# Minibinder mutations against a DUF7668 domain-containing protein

The target was a DUF7668 domain-containing protein.

Target sequence: MGIFDDFEYKEKCQNEEKVIEVLKKILRAIHLNNYRDIMDCVDGLEVDDVRELLEYIYDSLQLNDFDKIDEYGVECNFHPNYEYSQLQVYEFNDQTGFAVEYQMTSDSELVDLTLQLEFLYNEDGYKITSIDVDPG

Starting binder: SEFWRRLYELIDRWLERVREYLERKAKKYGIDPEEQYRKTLELAEEFLRTVDPSVSAEEALMELIYKAREEISRPEMNAARR

Co-folded model of the target and the binder:
């Protein structure tokens, strides 16, 4: 089942595997604390801003006694009594692109950081124009 | 109790990060960071009145975060553009 099946502009999101592939690359870069590998995946972002984002993530981990962020797809041991999805996708209201939110983990434990990527559509599909973390 | 001590610590740390996040996003999304922070504080206060202490403090924090995500409009999803 495709994660974008409900999007109004589904044809612009039709390469779901590429979205998941780049998400895996970004999470591996975060896992290795290697901001330079993120720069290969994004467009229009300053290298210093991406470096500071990773520093913020790892400072936050240290304060909460976590070691490092898991790679993509590590199953979380958090099982709440409500519907929960580690990966969520939201099309923008103006339909110029979409956001991908991924709940990060450390050693299979939830951390209070959600990875946020913004994709804007272009002639070749889309490009990542924003990376951030949401503390909840 | 240890549950309440830990939960207050976790919520305090979380609220500090929320404030920093809202200040970063204020210009990008055209939001009022003080209003969003006030709404977050109100939700946390209501949550503390109703939380089930039989779960871990960490699980309780994640329930609060989930409620905040679902009940308080997220700036980036309410914006027409970024």
């Amino acid at each position: 089942m495709g994660i974008f099946d409900d999007f109004e502009y589904k044809e612009k999101c039709q390469n779901e595997e590429k979205v998941i592939e780049v998400l895996k690359k970004i999470l591996r870069a975060i896992h290795l604390n290697n901001y330079r590998d993120i720069m290969d995946c994004v467009d229009g972002l300053e290298v210093d801003d991406v470096r500071e984002l990773l520093e913020y993530i790892y400072d936050s981990l240290q304060l909460n006694d976590f070691d490092k962020i898991d790679e993509y797809g590590v199953e979380c041991n958090f099982h709440p009594n409500y519907e929960y999805s580690q990966l969520q996708v939201y099309e923008f209201n103006d339909q110029t692109g979409f956001a991908v939110e991924y709940q990060m983990t450390s050693d299979s434990e939830l951390v209070d950081l959600t990875l946020q990527l913004e994709f804007l559509y272009n002639e070749d599909g889309y490009k990542i124009t924003s990376i951030d973390v949401d503390p909840g | 109790s240890e549950f309440w001590r830990r939960l207050y610590e976790l919520i305090d740390r979380w609220l500090e990060r929320v404030r920093e996040y809202l200040e970063r996003k204020a210009k990008k999304y055209g939001i009022d960071p003080e209003e969003q922070y006030r709404k977050t504080l109100e939700l946390a206060e209501e949550f503390l009145r109703t939380v089930d202490p039989s779960v871990s403090a960490e699980e309780a924090l994640m329930e609060l975060i989930y409620k905040a995500r679902e009940e308080i409009s997220r700036p980036e999803m309410n914006a027409a553009r970024r």

All structures and effects on binding described here were computed predictions, not measurements.

## N78E + R81Y

N78E + R81Y was predicted to improve binding over the starting design. Both positions lay at the end of the binder's helix 3, where N78 had only grazed target N93, and R81 target D94. The new E78 rested against target Y90, while Y81 spread across target Y90, F92, A99 and E118. Binder R69 also gained a salt bridge to target E101, and binder R82 lost one to target D94.

A tyrosine ring plausibly suited this partly aromatic strand surface, although neither mutation was tested alone. The design became the template, the base for further mutations.

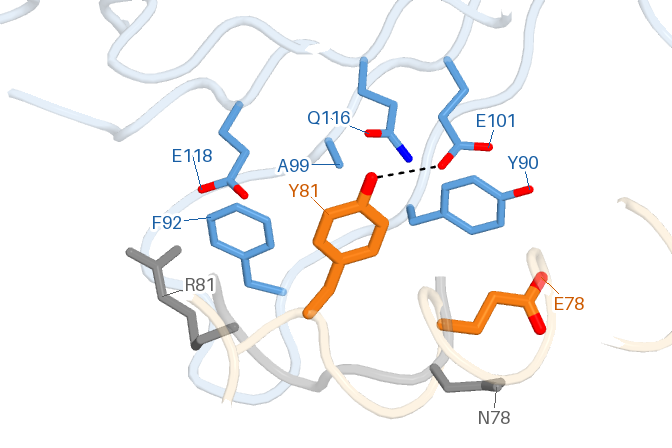
R81Y and N78E beside target Y90, F92, A99 and E118, with old side chains in gray, new ones in orange and target residues in blue. Only one of the repeated predictions is pictured each time, with dashes for its possible hydrogen bonds; the discussion ignores those that don't recur across predictions.

## K25L + Y66H

With K25L + Y66H, predicted affinity was lower than the template's, and the pair was dropped. In helix 1, K25 had formed a hydrogen bond to target Q116 and a salt bridge to target D132. Leucine could form neither and found no lasting partner. In helix 3, H66 retained the tyrosine's contacts with target F78, Y82 and Y84 but lost P80. Either the missing charge or the smaller ring could have been responsible.

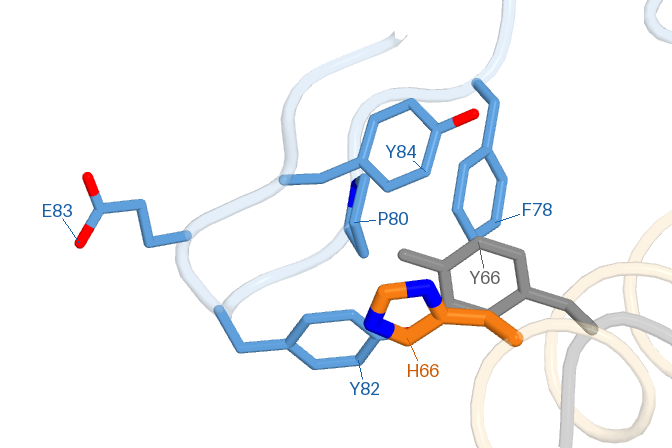
Y66H with target F78, P80, Y82 and Y84.

## R74K

R74K, in helix 3, left predicted affinity about the same. Arginine had hydrogen-bonded to target Q88 and Y90, whereas lysine reached only Q88. Elsewhere, binder M62 picked up a contact with target D112, and binder E63 with target F78. Another long, positive side chain appeared to be an adequate substitute, but the template kept R74.

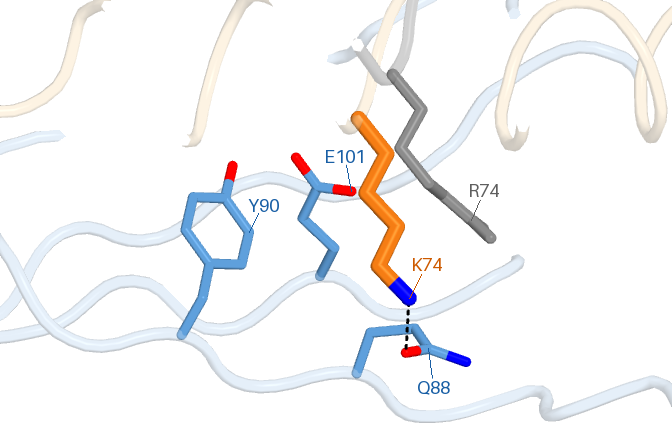
R74K near target Q88, Y90 and E101.

## M62Q + Y81R

The M62Q + Y81R design was inferior by the score and was set aside. In the template's helix 3, M62 had touched target L110, and Y81 had covered the target patch around Y90 and F92. The variant could not be placed reliably on the target, so its contacts were unknown. Both mutations put more polar side chains at largely hydrophobic contacts, a likely cost that could not be divided between them.

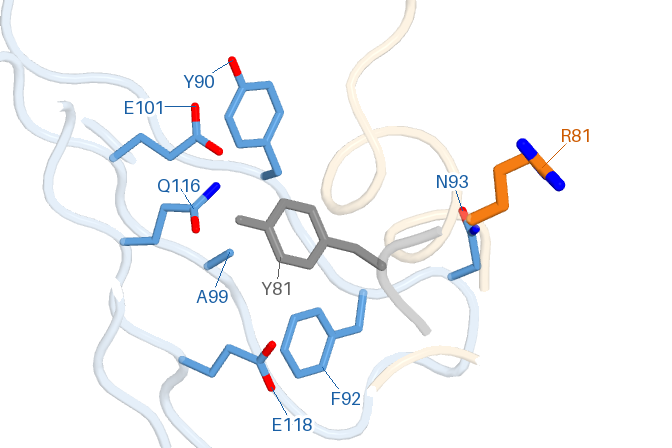
Y81R overlaid on the template's pose, with target Y90, F92, A99 and E118.

## Y29D + R69L

Y29D + R69L was predicted to impair binding severely, and the template stood. Y29 in helix 1 had hydrogen-bonded to target E118. R69 in helix 3 had made a salt bridge to target E101, a hydrogen bond to T114 and a contact with G136. No trustworthy model of the new complex emerged. Aspartate may have been repelled by target E118, and leucine could not have replaced the arginine's polar bonds.

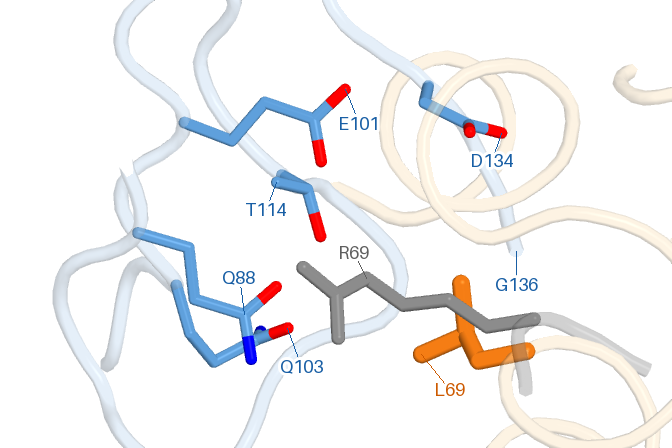
R69L superimposed on the template's pose, near target E101, T114 and G136.

## R24H

By the score, R24H was about level with the template. This helix 1 arginine had formed a salt bridge with target D132 and a hydrogen bond to the backbone of target V133. Histidine lay against D132 and hydrogen-bonded to it. Its neighbors adjusted: binder Y21 gained hydrogen bonds to target D132 and the V133 backbone, and binder K25 moved its salt bridge from target D132 to D134. The rearranged network probably made up for the arginine, but the mutation was not adopted.

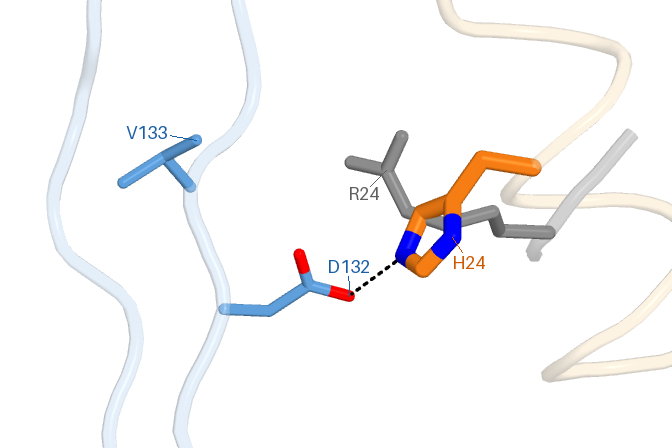
R24H beside target D132 and V133.

## R17I

Predicted affinity fell with R17I, so R17 stayed. In the template, this helix 1 residue had leaned on target S60, and the isoleucine variant gave no dependable pose. That modest contact did little to explain the loss, although a short, branched hydrophobic residue may have been a poor match for polar surroundings that included target D112.

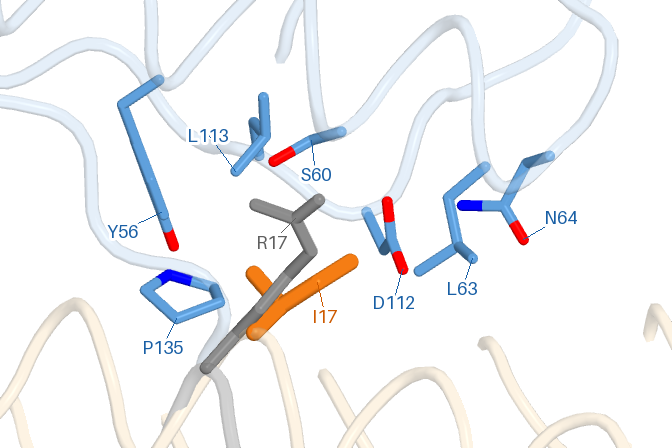
R17I among target Y56, S60, D112 and P135.

## R24M

R24M was predicted to impair binding and was not kept. Methionine offered much of arginine's length but could not reproduce its bonds to target D132 and the V133 backbone. The variant's placement was uncertain, yet the contrast with the tolerated histidine suggested that position 24 needed a hydrogen-bond donor.

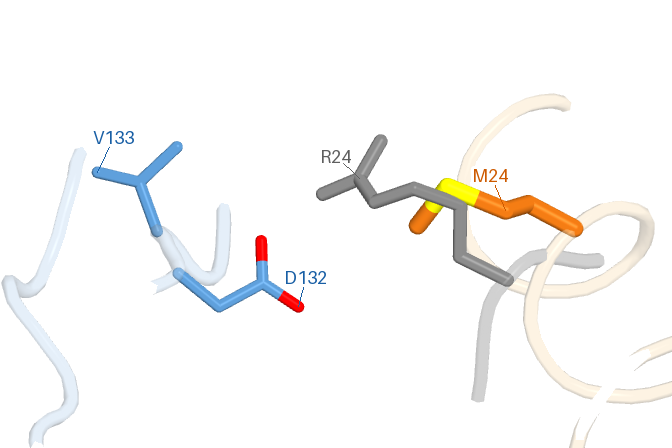
R24M with target D132 and V133.

## E58K

E58K was superior by the score and was carried into the template. The helix 3 glutamate had made no stable contact with the target. Lysine lay against target F66 and formed a salt bridge with target E109, although binder R69 lost its bridge to target E101. Reversing the charge probably turned a mismatch with this acidic loop into an attraction, with the lysine's hydrocarbon stem adding some packing.

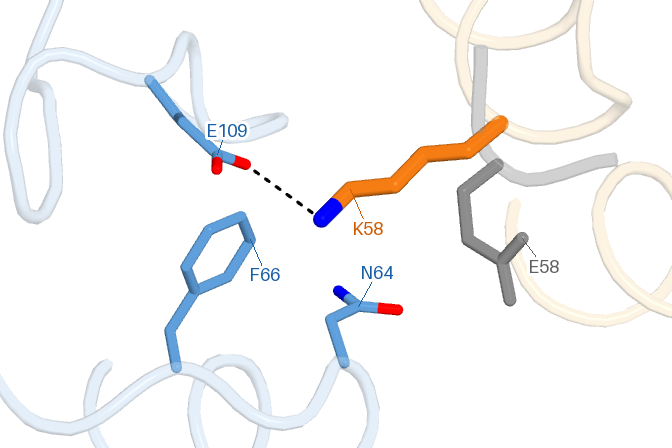
E58K near target N64, F66 and E109.

## E63L + R74N

Predicted affinity was lower for E63L + R74N, both in helix 3, and neither was retained. L63 settled against target F78, which the glutamate had only brushed. In this template, R74 had touched target Q88, hydrogen-bonded to Y90 and paired with E101; the shorter asparagine bonded to target D134 instead.

Helix 1 contacts shifted too. Binder R13 gained a hydrogen bond to the backbone of target L63, and binder W14 and V18 met target P135. However, binder Y21, K25 and R69 lost hydrogen bonds to target D134, Q116 and Q103, respectively. The polar losses may have outweighed the added packing.

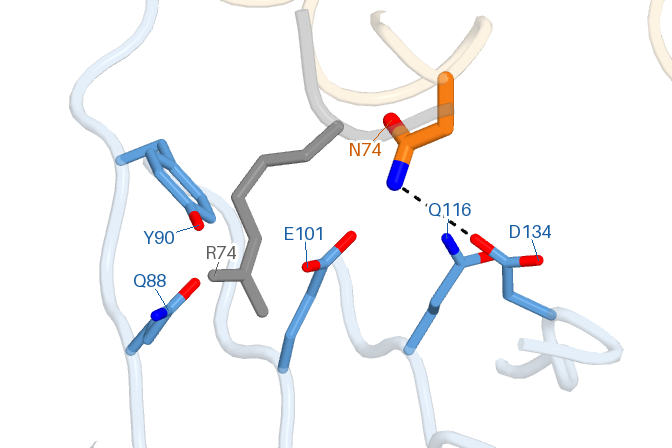
R74N with target Q88, Y90, E101 and D134.

## K58V + R69L

K58V + R69L was far inferior by the score and was discarded. Valine removed the lysine that had engaged target F66 and E109. Leucine removed the arginine that had hydrogen-bonded to target Q103 and T114 and touched G136. The resulting complex could not be modelled with confidence. Both designs containing R69L had fared very poorly, which pointed to R69 as important, though each carried a second mutation.

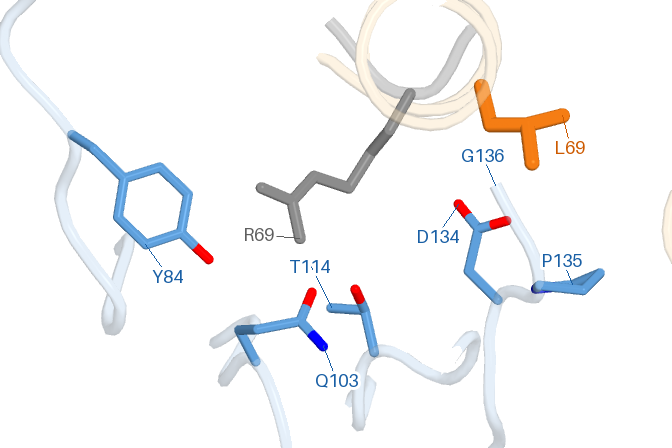
R69L overlaid on the template's pose, beside target Q103, T114 and G136.

## R24D

R24D lowered predicted affinity, leaving the template unchanged. Aspartate gave up the arginine's bonds to target D132 and V133 and made no persistent contact of its own. Hydrogen bonds from binder Y21 to target D134 and from binder K25 to target Q116 also disappeared. Like methionine, aspartate lacked a side-chain donor, and its charge probably repelled target D132.

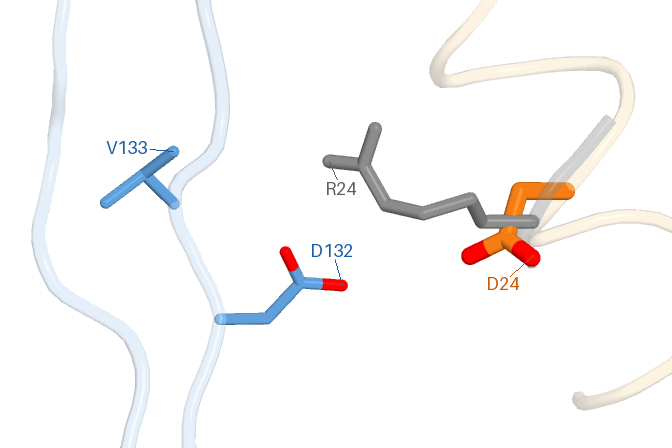
R24D next to target D132 and V133.

## L61Y

L61Y was predicted to improve binding greatly, and this design became the template. The helix 3 leucine had not engaged the target consistently, whereas tyrosine both pressed against target D112 and hydrogen-bonded to it. Its longer reach and hydroxyl group seemed well matched to that loop aspartate.

Further away, binder R6 bonded to the backbone of target L63, binder W14 met target P135, and binder Y21 met target Q116. Binder R74 lost its packing against target Q88, and the backbone of binder Y81 lost a hydrogen bond to target N93.

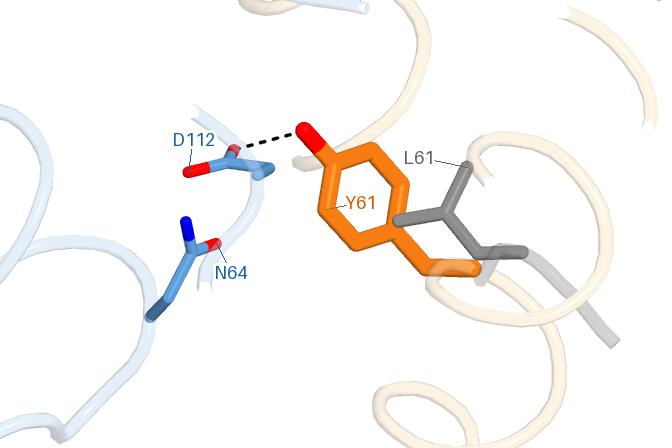
L61Y with target N64 and D112.

## Y66A

The Y66A design was inferior by the score and did not replace the template. Tyrosine had rested against target Y82 and L110, while alanine touched only target F78. Binder R82 gained a contact with target D94, but this apparently did not make up for removing a large ring from the target's hydrophobic loops.

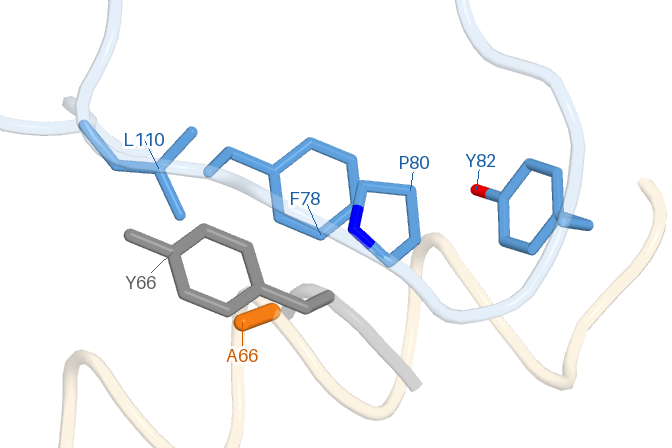
Y66A among target F78, P80, Y82 and L110.

## E70N + R82G

E70N + R82G was predicted to impair binding and was left out. In helix 3, N70 touched target Y82 just as the glutamate had. The binder's terminal R82 had lain along target E91, F92 and N93, holding E91 through both a salt bridge and a backbone hydrogen bond. Glycine merely skimmed N93. The contacts made R82G the likelier cause, but no design isolated it.

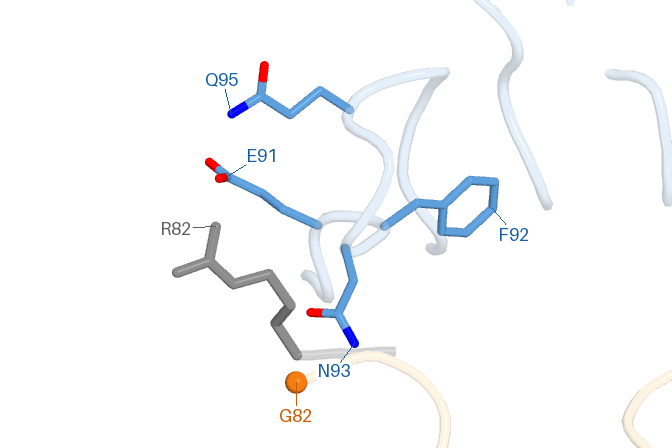
R82G beside target E91, F92 and N93.

## Y66A + A68Y

Predicted affinity was higher with Y66A + A68Y, and both helix 3 mutations were kept. A66 again traded packing against target Y82 and L110 for F78, this time with a hydrogen bond from its backbone to Y82. Y68 covered the target's terminal G136, which alanine had scarcely reached.

Binder R17 gained a hydrogen bond to target Y56, and binder I65 and R69 gained contacts with target G136 and Q103, respectively. Binder K58 lost its salt bridge to target E109, and binder M62 and R82 lost contacts with target D112 and F92. Because Y66A alone had been inferior on the same template, the gain was attributable to A68Y, at least alongside A66. Whether Y68 needed that alanine was not tested.

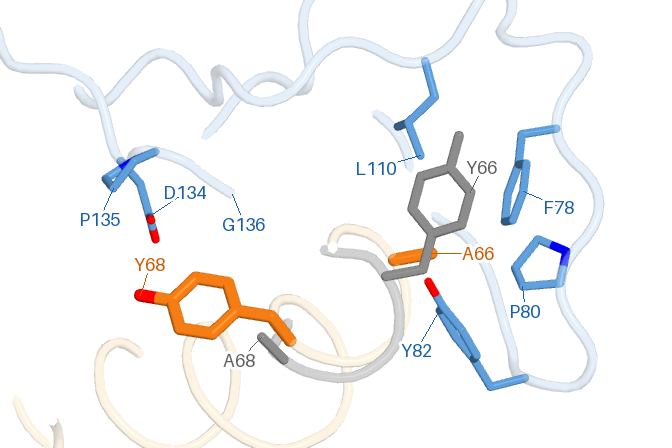
Y66A and A68Y with target F78, Y82, L110 and G136.

## Final design

The best design overall combined E58K + L61Y + Y66A + A68Y + N78E + R81Y. Its predicted affinity was far higher than that of the starting binder, and its interface was modelled with confidence.

Final sequence: SEFWRRLYELIDRWLERVREYLERKAKKYGIDPEEQYRKTLELAEEFLRTVDPSVSAKEAYMELIAKYREEISRPEMEAAYR

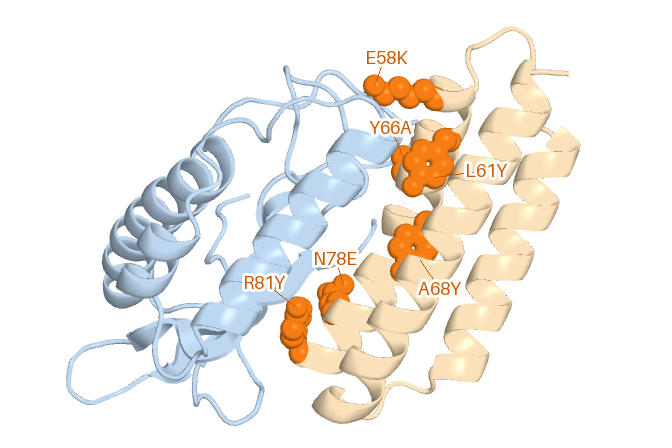
The final complex, with the target in pale blue, the binder in pale orange and side chains that differ from the start as orange spheres.

## What the predictions favored

On binder helix 1, the predictions favored W14, V18 and Y21 packed around target P135, flanked by positive or hydrogen-bonding side chains facing the target's acids. Binder R17 paired with target D112, binder R24 and K25 with target D132, and binder K28 and Y29 with target E118. Position 24 accepted histidine as an alternative donor.

On helix 3, they favored tyrosines where the earlier residues had made little contact: position 61 at target D112, position 68 at target G136 and, together with E78, position 81 on the target's Y90 and F92 patch. Lysine was preferred to glutamate at 58, and either arginine or lysine served at 74. Binder M62 supplied hydrophobic packing against target F66, L110 and V111, and binder R69 bonded to target T114 and the G136 backbone.

The predictions argued against isoleucine at 17, methionine or aspartate at 24, and alanine at 66 without Y68. With less certainty, because the mutations came in pairs, they also disfavored stripping the positive charge from binder positions 25, 58, 74, 82 and especially 69, or placing an acid at 29 opposite target E118.